Engineer: The target is a lytic transglycosylase domain-containing protein from Comamonadaceae: MLSPKAVQCIQTAATYHGVNVSIMMAIARHESRGNALTVVRNRNQSKDFGISGINSIHLKELGRFGIGPDDLLDECVSSYVGAWHYSKKVHKHGNTWDAVGAYHSETRYFNLRYQRLIYNELVDMGVLKGLKLSVPPLRRPASGGR
The starting antibody Fv, numbered sequentially along each chain, is: VH: QVQLQQSGAELVKPGASVKLSCKASGYPFLFFSMYWVKQRPGQGLEWIGEINPYDGDTNFNEKFKSKATLTVDKSSSTAYMQLSSLTSEDSAVYYCTRGLFFKYWGQGTLVTVSA VL: DIQMTQSPASLSVSVGETVTITCRASENIGKRLAWYQQKQGKSPQLLVYAASLLADGVPSRFSGSGSGTQYSLKINSLQSEDFGSYYCQHFSSYPTTFGGGTKLEIK

The predicted pose of the binder on its target:
């Protein structure tokens, strides 16, 4: 569950970057379950930081803006960076489910899997009505997917 | 490259007010809350409060809520703290610092309250 | 308010020794804790964030540990540049508060 501060930070960050607030809330719930101190180590030794699950591959770019890995554990900073990341995907794919999946991966299998994960978060949040979708298993990692 | 440049030392009389500044550079100013910390000579650190520069929302240590006023100027990336009704207890170094874990600090502003 | 009890208040040690500084929080702070070093006349410098993560550029002889209410900063093989004051701080709730500090002096 997202804390009141996390909700406020995500709302302002989504507004700042011109992206859907409910999608950003669902991403944060999925990536961290609301725990801002989340650090997840991936199989390829990369790490995902903070409430929005920012991957360590972005740290070099973020460093040019004075943003370090410690900053990604700040709910507001992580929300701004997450919304910025998603806004680039919306620019590339349009305001579509493919942009939602691209937050996680541009690889078709993992993109589609992530779309269903976020759809299910929106159902849990009461934003979407209906039954949850089945989610394909995390197998067939032919590439260095997430 | 992240810099927090604070205004110069102040010598002021009891009962006066003073406004301290903290000019930020090298990072997206609106993404980070600005924090203010007090240190009396030879003593520890006290958190005064914080301001969210996007909307001006503040949180204060109750001890300082009637003493300090926090503002920002978005266009100049500058945070301000006004201290009112000064007494000798307000003589201290005041720091601004950026971000949750206080990674970057200004150089500090010495305020001396003397009759 | 959450109180941070830092010990010892001061410590006199020699170069090459190992030092442990502790902070106890009055309630569970969930690793929302940082450690700072302050040299005389200078601003504090971040050493450790999130209880155990070392800030960039901090030598590996520094380490943080702990959970719940008990946290420690350890300095292995002290160097001459390590003398100064050390503070812990929690970020669990408002107001965020500092420990009382530990002055580390050369013996």
């Amino acid at each position: 569950m997202l804390s009141p501060k996390a909700v406020q930070c995500i709302q302002t960050a989504a507004t700042y970057h011109g992206v859907n607030v409910s999608i950003m809330m669902a991403i944060a719930r999925h990536e961290s379950r609301g725990n801002a101190l989340t650090v997840v180590r991936n199989r390829n030794q990369s790490k995902d930081f903070g409430i929005s699950g920012i991957n360590s591959i972005h740290l070099k770019e973020l460093g040019r803006f004075g943003i370090g890995p410690d900053d990604l554990l700040d709910e507001c900073v992580s929300s701004y960076v997450g919304a910025w990341h998603y806004s680039k995907k919306v620019h590339k794919h349009g305001n579509t489910w493919d942009a939602v999946g691209a937050y996680h991966s541009e690889t078709r299998y993992f993109n589609l899997r992530y779309q269903r994960l976020i759809y299910n978060e929106l159902v849990d949040m009461g934003v979407l009505k209906g039954l949850k979708l089945s989610v394909p298993p995390l197998r067939r990692p032919a590439s260095g997917g997430r | 490259q992240v810099q927090l440049q604070q205004s110069g030392a102040e010598l002021v009389k009891p009962g006066a007010s003073v406004k301290l500044s903290c000019k930020a550079s090298g990072y997206p100013f609106l993404f980070f809350s600005m924090y203010w910390v007090k240190q009396r000579p030879g003593q520890g650190l006290e958190w005064i409060g914080e301001i969210n520069p996007y909307d001006g929302d503040t949180n204060f240590n109750e001890k300082f809520k009637s003493k300090a006023t926090l503002t920002v100027d978005k266009s100049s990336s500058t945070a301000y703290m006004q201290l009112s009704s000064l007494t000798s207890e307000d003589s201290a170094v005041y720091y601004c610092t950026r971000g949750l874990f206080f990674k970057y600090w200004g150089q500090g502003t010495l305020v001396t309250v003397s009759a | 308010d959450i109180q941070m009890t830092q010990s010892p208040a001061s410590l006199s040690v020699s170069v090459g020794e190992t030092v442990t500084i502790t902070c106890r929080a009055s309630e569970n702070i969930g690793k929302r804790l940082a450690w700072y070093q302050q040299k005389q006349g200078k601003s504090p410098q971040l050493l450790v964030y999130a209880a155990s993560l070392l800030a960039d550029g901090v030598p590996s002889r520094f380490s943080g540990s702990g959970s719940g209410t008990q946290y420690s900063l350890k300095i292995n093989s002290l160097q001459s540049e390590d003398f100064g004051s050390y503070y812990c701080q929690h970020f669990s709730s408002y107001p965020t508060t500092f420990g009382g500090g530990t002055k580390l002096e050369i013996k």

Analyst: Every structure and binding outcome here is predicted, and none is measured.

Engineer: Do heavy Y54F and L100K loosen the binder's hold?

Analyst: No, the predicted hold becomes firmer, and this mutant becomes the working design. In CDR-H3, heavy K100 keeps leucine's packing and backbone hydrogen bond with target D74 and adds a salt bridge to target E75. Heavy F54 still meets target T12 but leaves Y16. Lysine plausibly suits the acidic patch, though either mutation could explain the gain.

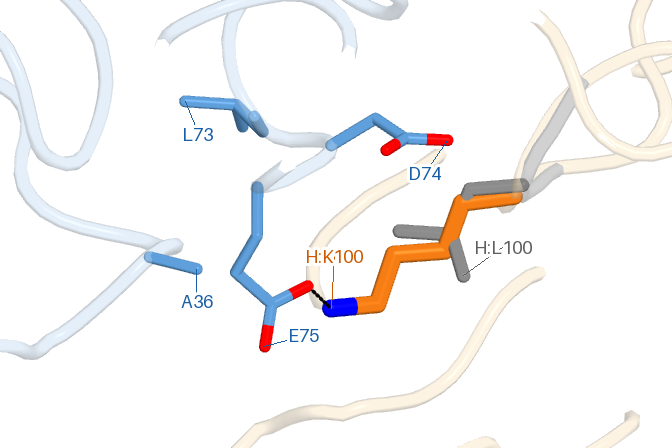
Heavy L100K beside target L73, D74 and E75, with the old side chain gray, the new one orange and the target blue. The close-ups each come from a single predicted structure, whose polar contacts are dashed; some don't hold up in repeat predictions, and the text doesn't count them.

Engineer: With heavy F31K and D55A, is the complex more or less stable?

Analyst: Less stable, by prediction. Heavy K31 in CDR-H1 still lies against target Y16 and Y80, but probably suits those rings less than phenylalanine does. Heavy A55 also gives up aspartate's hydrogen bond to target Q8.

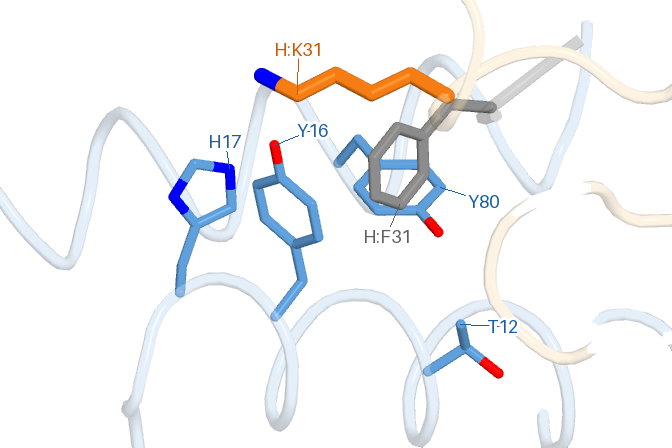
Heavy F31K beside target Y16 and Y80.

Engineer: Does heavy D57N with light R32Y and T96W destabilize the association?

Analyst: No, modelled stability is about the same, so the working design stays. Heavy N57 turns a glancing contact with target Q8 into a hydrogen bond. Light Y32 rests on target L37 as arginine does, and light 96 has no lasting contact either way.

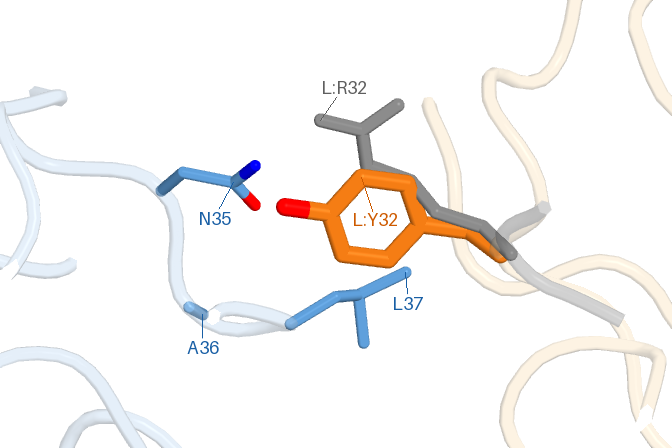
Light R32Y beside target N35, A36 and L37.

Engineer: Do heavy Y27A and K103Y weaken the hold?

Analyst: Yes, the predicted hold falls sharply. In the working design, heavy Y27 grazes target F65 and G66, and heavy K103 forms a salt bridge with target D70. Removing that charge may matter, but the mutant cannot be placed reliably, so its contacts are unknown.

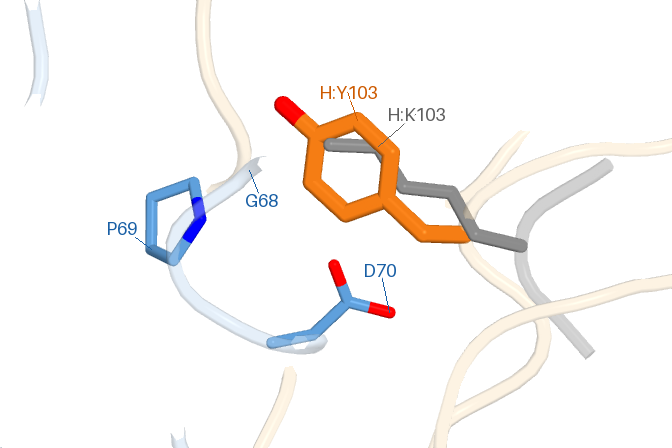
Heavy K103Y beside target P69 and D70.

Engineer: Would heavy D55N and D57N with light R32Y make the complex more or less stable?

Analyst: More stable in the model, and all three join the working design. Here light Y32 in CDR-L1 hydrogen-bonds to target N35 and the A36 backbone while still covering L37. Heavy N55 loses the bond to target Q8, and heavy Y35 gains one to target K5. The new bonds may help, but the earlier mutant with light R32Y shows no gain, so context seems to matter.

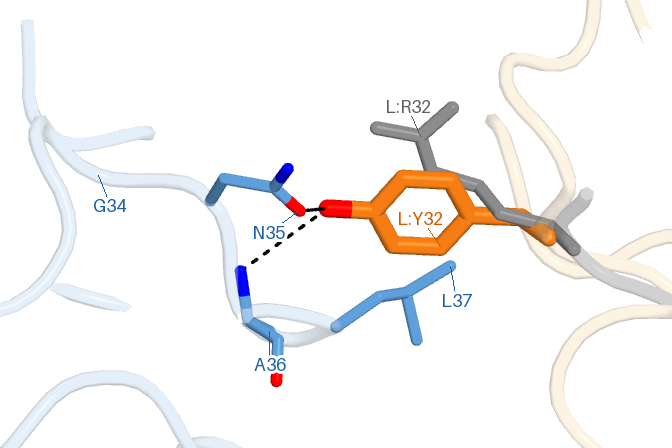
Light R32Y with target residues G34 to L37.

Engineer: Do heavy Y27G and Y35D with light D56Y make the association less stable?

Analyst: Yes, it is predicted to be far less stable. Heavy D35 loses the hydrogen bond to target K5, heavy G27 only brushes target F65, and light 56 stays out of steady contact. Heavy F31 and F32 also leave target Y16 and I67 respectively, suggesting that CDR-H1 loses its shape.

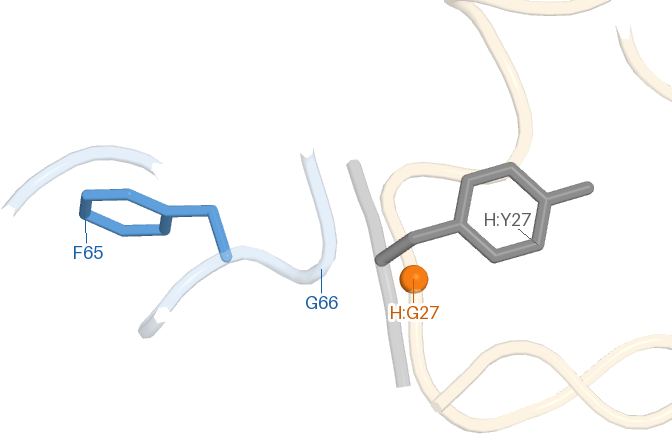
Heavy Y27G beside target F65 and G66.

Engineer: Is the hold reduced by heavy F32H and F101Y with light Y49M?

Analyst: Yes, the computed hold is greatly reduced. Beforehand, heavy F32 sits against target I67, D71 and V77, heavy F101 against target L37 and L73, and light Y49 against target D70 and L73. These largely nonpolar contacts may tolerate added polarity or a lost ring poorly, but the mutant's placement is too uncertain to tell.

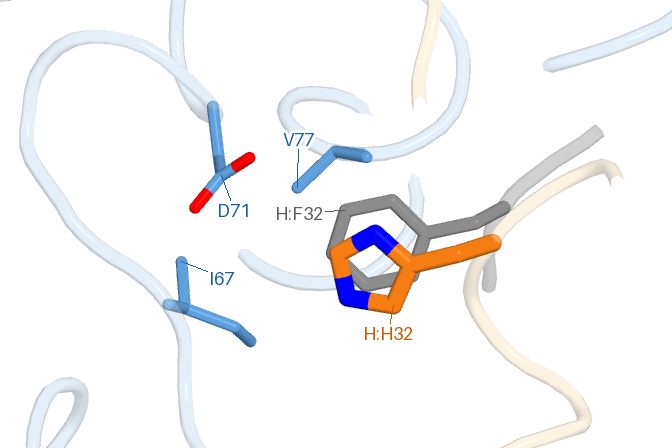
Heavy F32H beside target I67, D71 and V77.

Engineer: With heavy N52L, F54I and K100L, does the complex gain or lose stability?

Analyst: It is predicted to be about equally stable, and the working design stays. Heavy L100 loses the bridge to target E75 and the bond to D74, heavy I54 leaves target Y16, and heavy 52 remains marginal. New packing, by heavy L100 on target L73 and heavy F31 on target T12 and A13, may compensate, so the lysine appears replaceable.

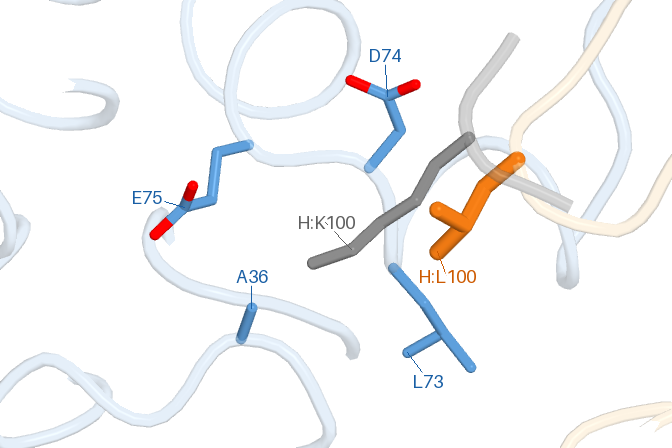
Heavy K100L beside target L73, D74 and E75.

Engineer: Do light F91V and T96W destabilize the association?

Analyst: No, the modelled association becomes more stable, and both CDR-L3 mutations enter the working design. Light 91 has no steady target contact before or after, and light W96 adds only a faint touch on target K5. The contacts do not explain this gain.

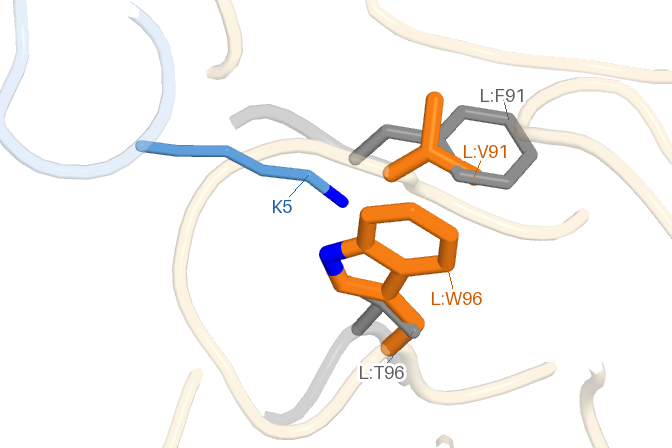
Light T96W and F91V with target K5.

Engineer: Do heavy Y27D and light Y32L loosen the hold?

Analyst: Yes, the expected hold is much weaker. Light L32 keeps target L37 but loses the hydrogen bonds to N35 and A36. Heavy D27 no longer grazes target G66, and heavy R98 loses its bond to that residue's backbone and its salt bridge to target D71. Either mutation could be responsible.

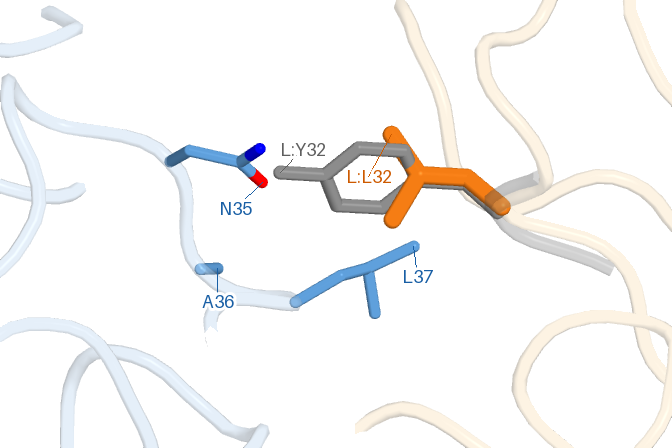
Light Y32L beside target N35, A36 and L37.

Engineer: Would heavy L30Q and G99T leave the complex more or less stable?

Analyst: Less stable, as computed. Heavy Q30 only skims target Y16, where leucine packs. Heavy 99 goes from brushing target D74 to hydrogen-bonding with D71, yet heavy P28 slips off target I67. The lost packing may outweigh the added bond.

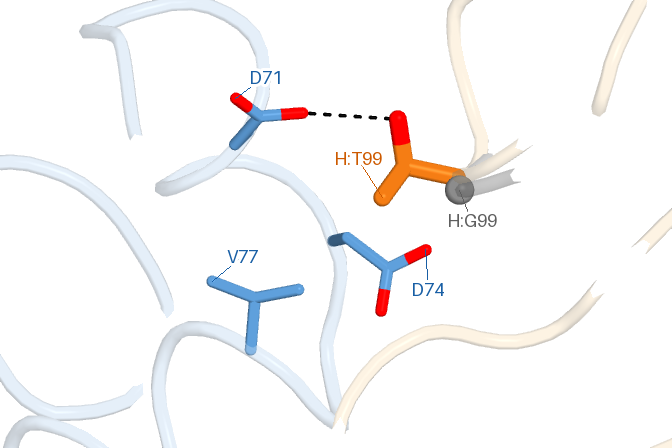
Heavy G99T beside target D71, D74 and V77.

Engineer: Do heavy P28Y and N55Q make the association less stable?

Analyst: Yes, predicted stability drops. Heavy Y28 keeps proline's contact with target F65 but not I67. Heavy Q55 gains a hydrogen bond to target T12, while heavy Y35 and E50 release target K5 and heavy L30 leaves target Y16. Compact proline may fit better, though its effect is not isolated.

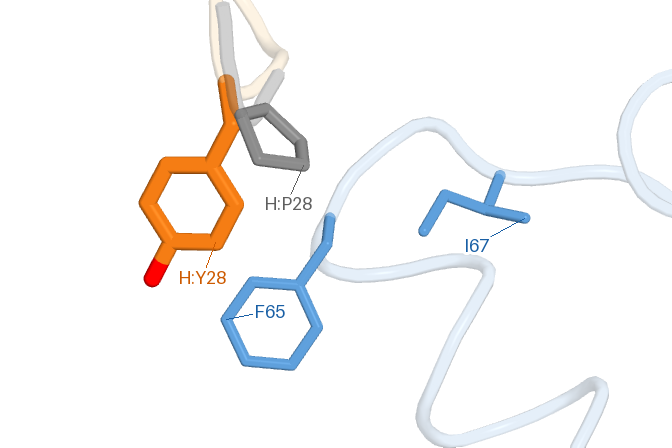
Heavy P28Y beside target F65 and I67.

Engineer: Do light Y32F and Y49F reduce the hold?

Analyst: Yes, the modelled hold weakens. Each mutation removes only a hydroxyl, and both rings keep their packing. Light F32 loses the hydrogen bonds to target N35 and A36, making it the likelier cause, although framework residue light F49 may contribute.

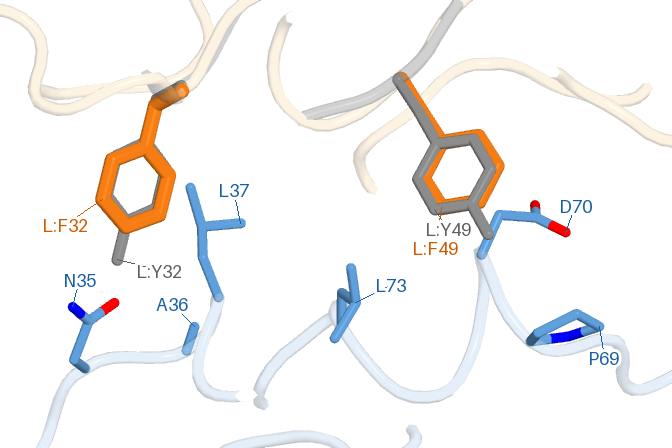
Light Y32F and Y49F with target N35, A36, L37, D70 and L73.

Engineer: With heavy F54Y and light Y32W, is the complex more or less stable?

Analyst: Less stable, by prediction. Light W32 covers target A36 and L37 without tyrosine's hydrogen bonds, suggesting that a larger ring is no substitute. Heavy Y54 also loses target Y16, so the cause may be shared.

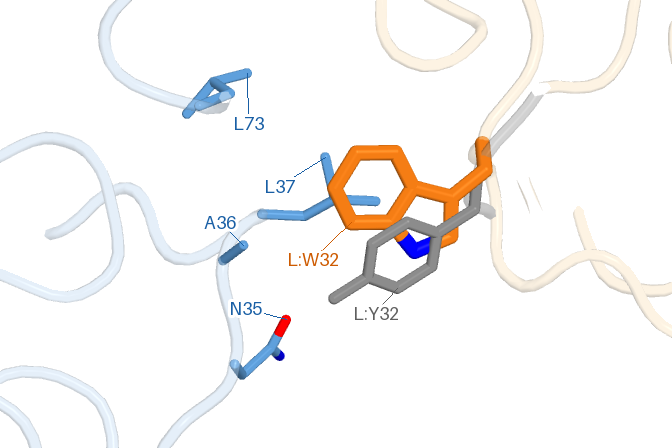
Light Y32W beside target N35, A36 and L37.

Engineer: Which design comes out best overall?

Analyst: The working design with heavy Y54F, D55N, D57N and L100K and light R32Y, F91V and T96W. It is predicted to bind far better than the start, with a confidently modelled interface: VH: QVQLQQSGAELVKPGASVKLSCKASGYPFLFFSMYWVKQRPGQGLEWIGEINPFNGNTNFNEKFKSKATLTVDKSSSTAYMQLSSLTSEDSAVYYCTRGKFFKYWGQGTLVTVSA VL: DIQMTQSPASLSVSVGETVTITCRASENIGKYLAWYQQKQGKSPQLLVYAASLLADGVPSRFSGSGSGTQYSLKINSLQSEDFGSYYCQHVSSYPWTFGGGTKLEIK

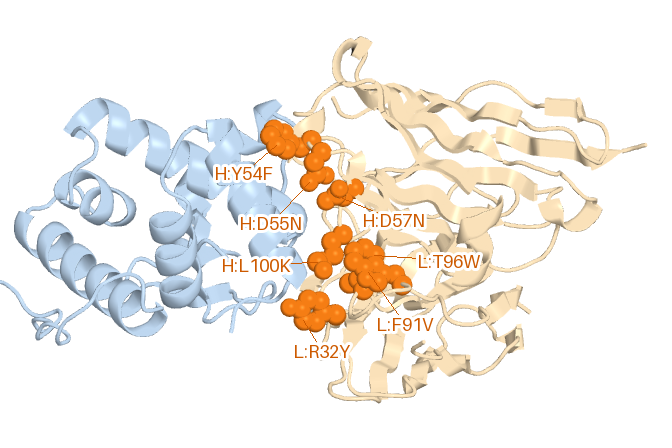
The final complex, with the target pale blue, the binder pale orange and the mutated side chains as orange spheres.

Engineer: What does this target want from a binder?

Analyst: The predictions favor nonpolar side chains at heavy 28, 30, 31, 32 and 54, covering target Y16, F65, I67, V77 and Y80. Positive charges at heavy 98, 100 and 103 meet target D71, E75 and D70 respectively, although leucine can serve at heavy 100 alongside other mutations. Tyrosine at light 32 both packs and hydrogen-bonds on the target's N35 to L37 loop, heavy Y35 and E50 engage target K5, and light V91 with W96 is favored for unclear reasons.

Judging from combined mutations, the predictions disfavor shrinking heavy Y27, replacing light Y32, putting polar residues on the nonpolar face of CDR-H1, and trading packing for a single new hydrogen bond.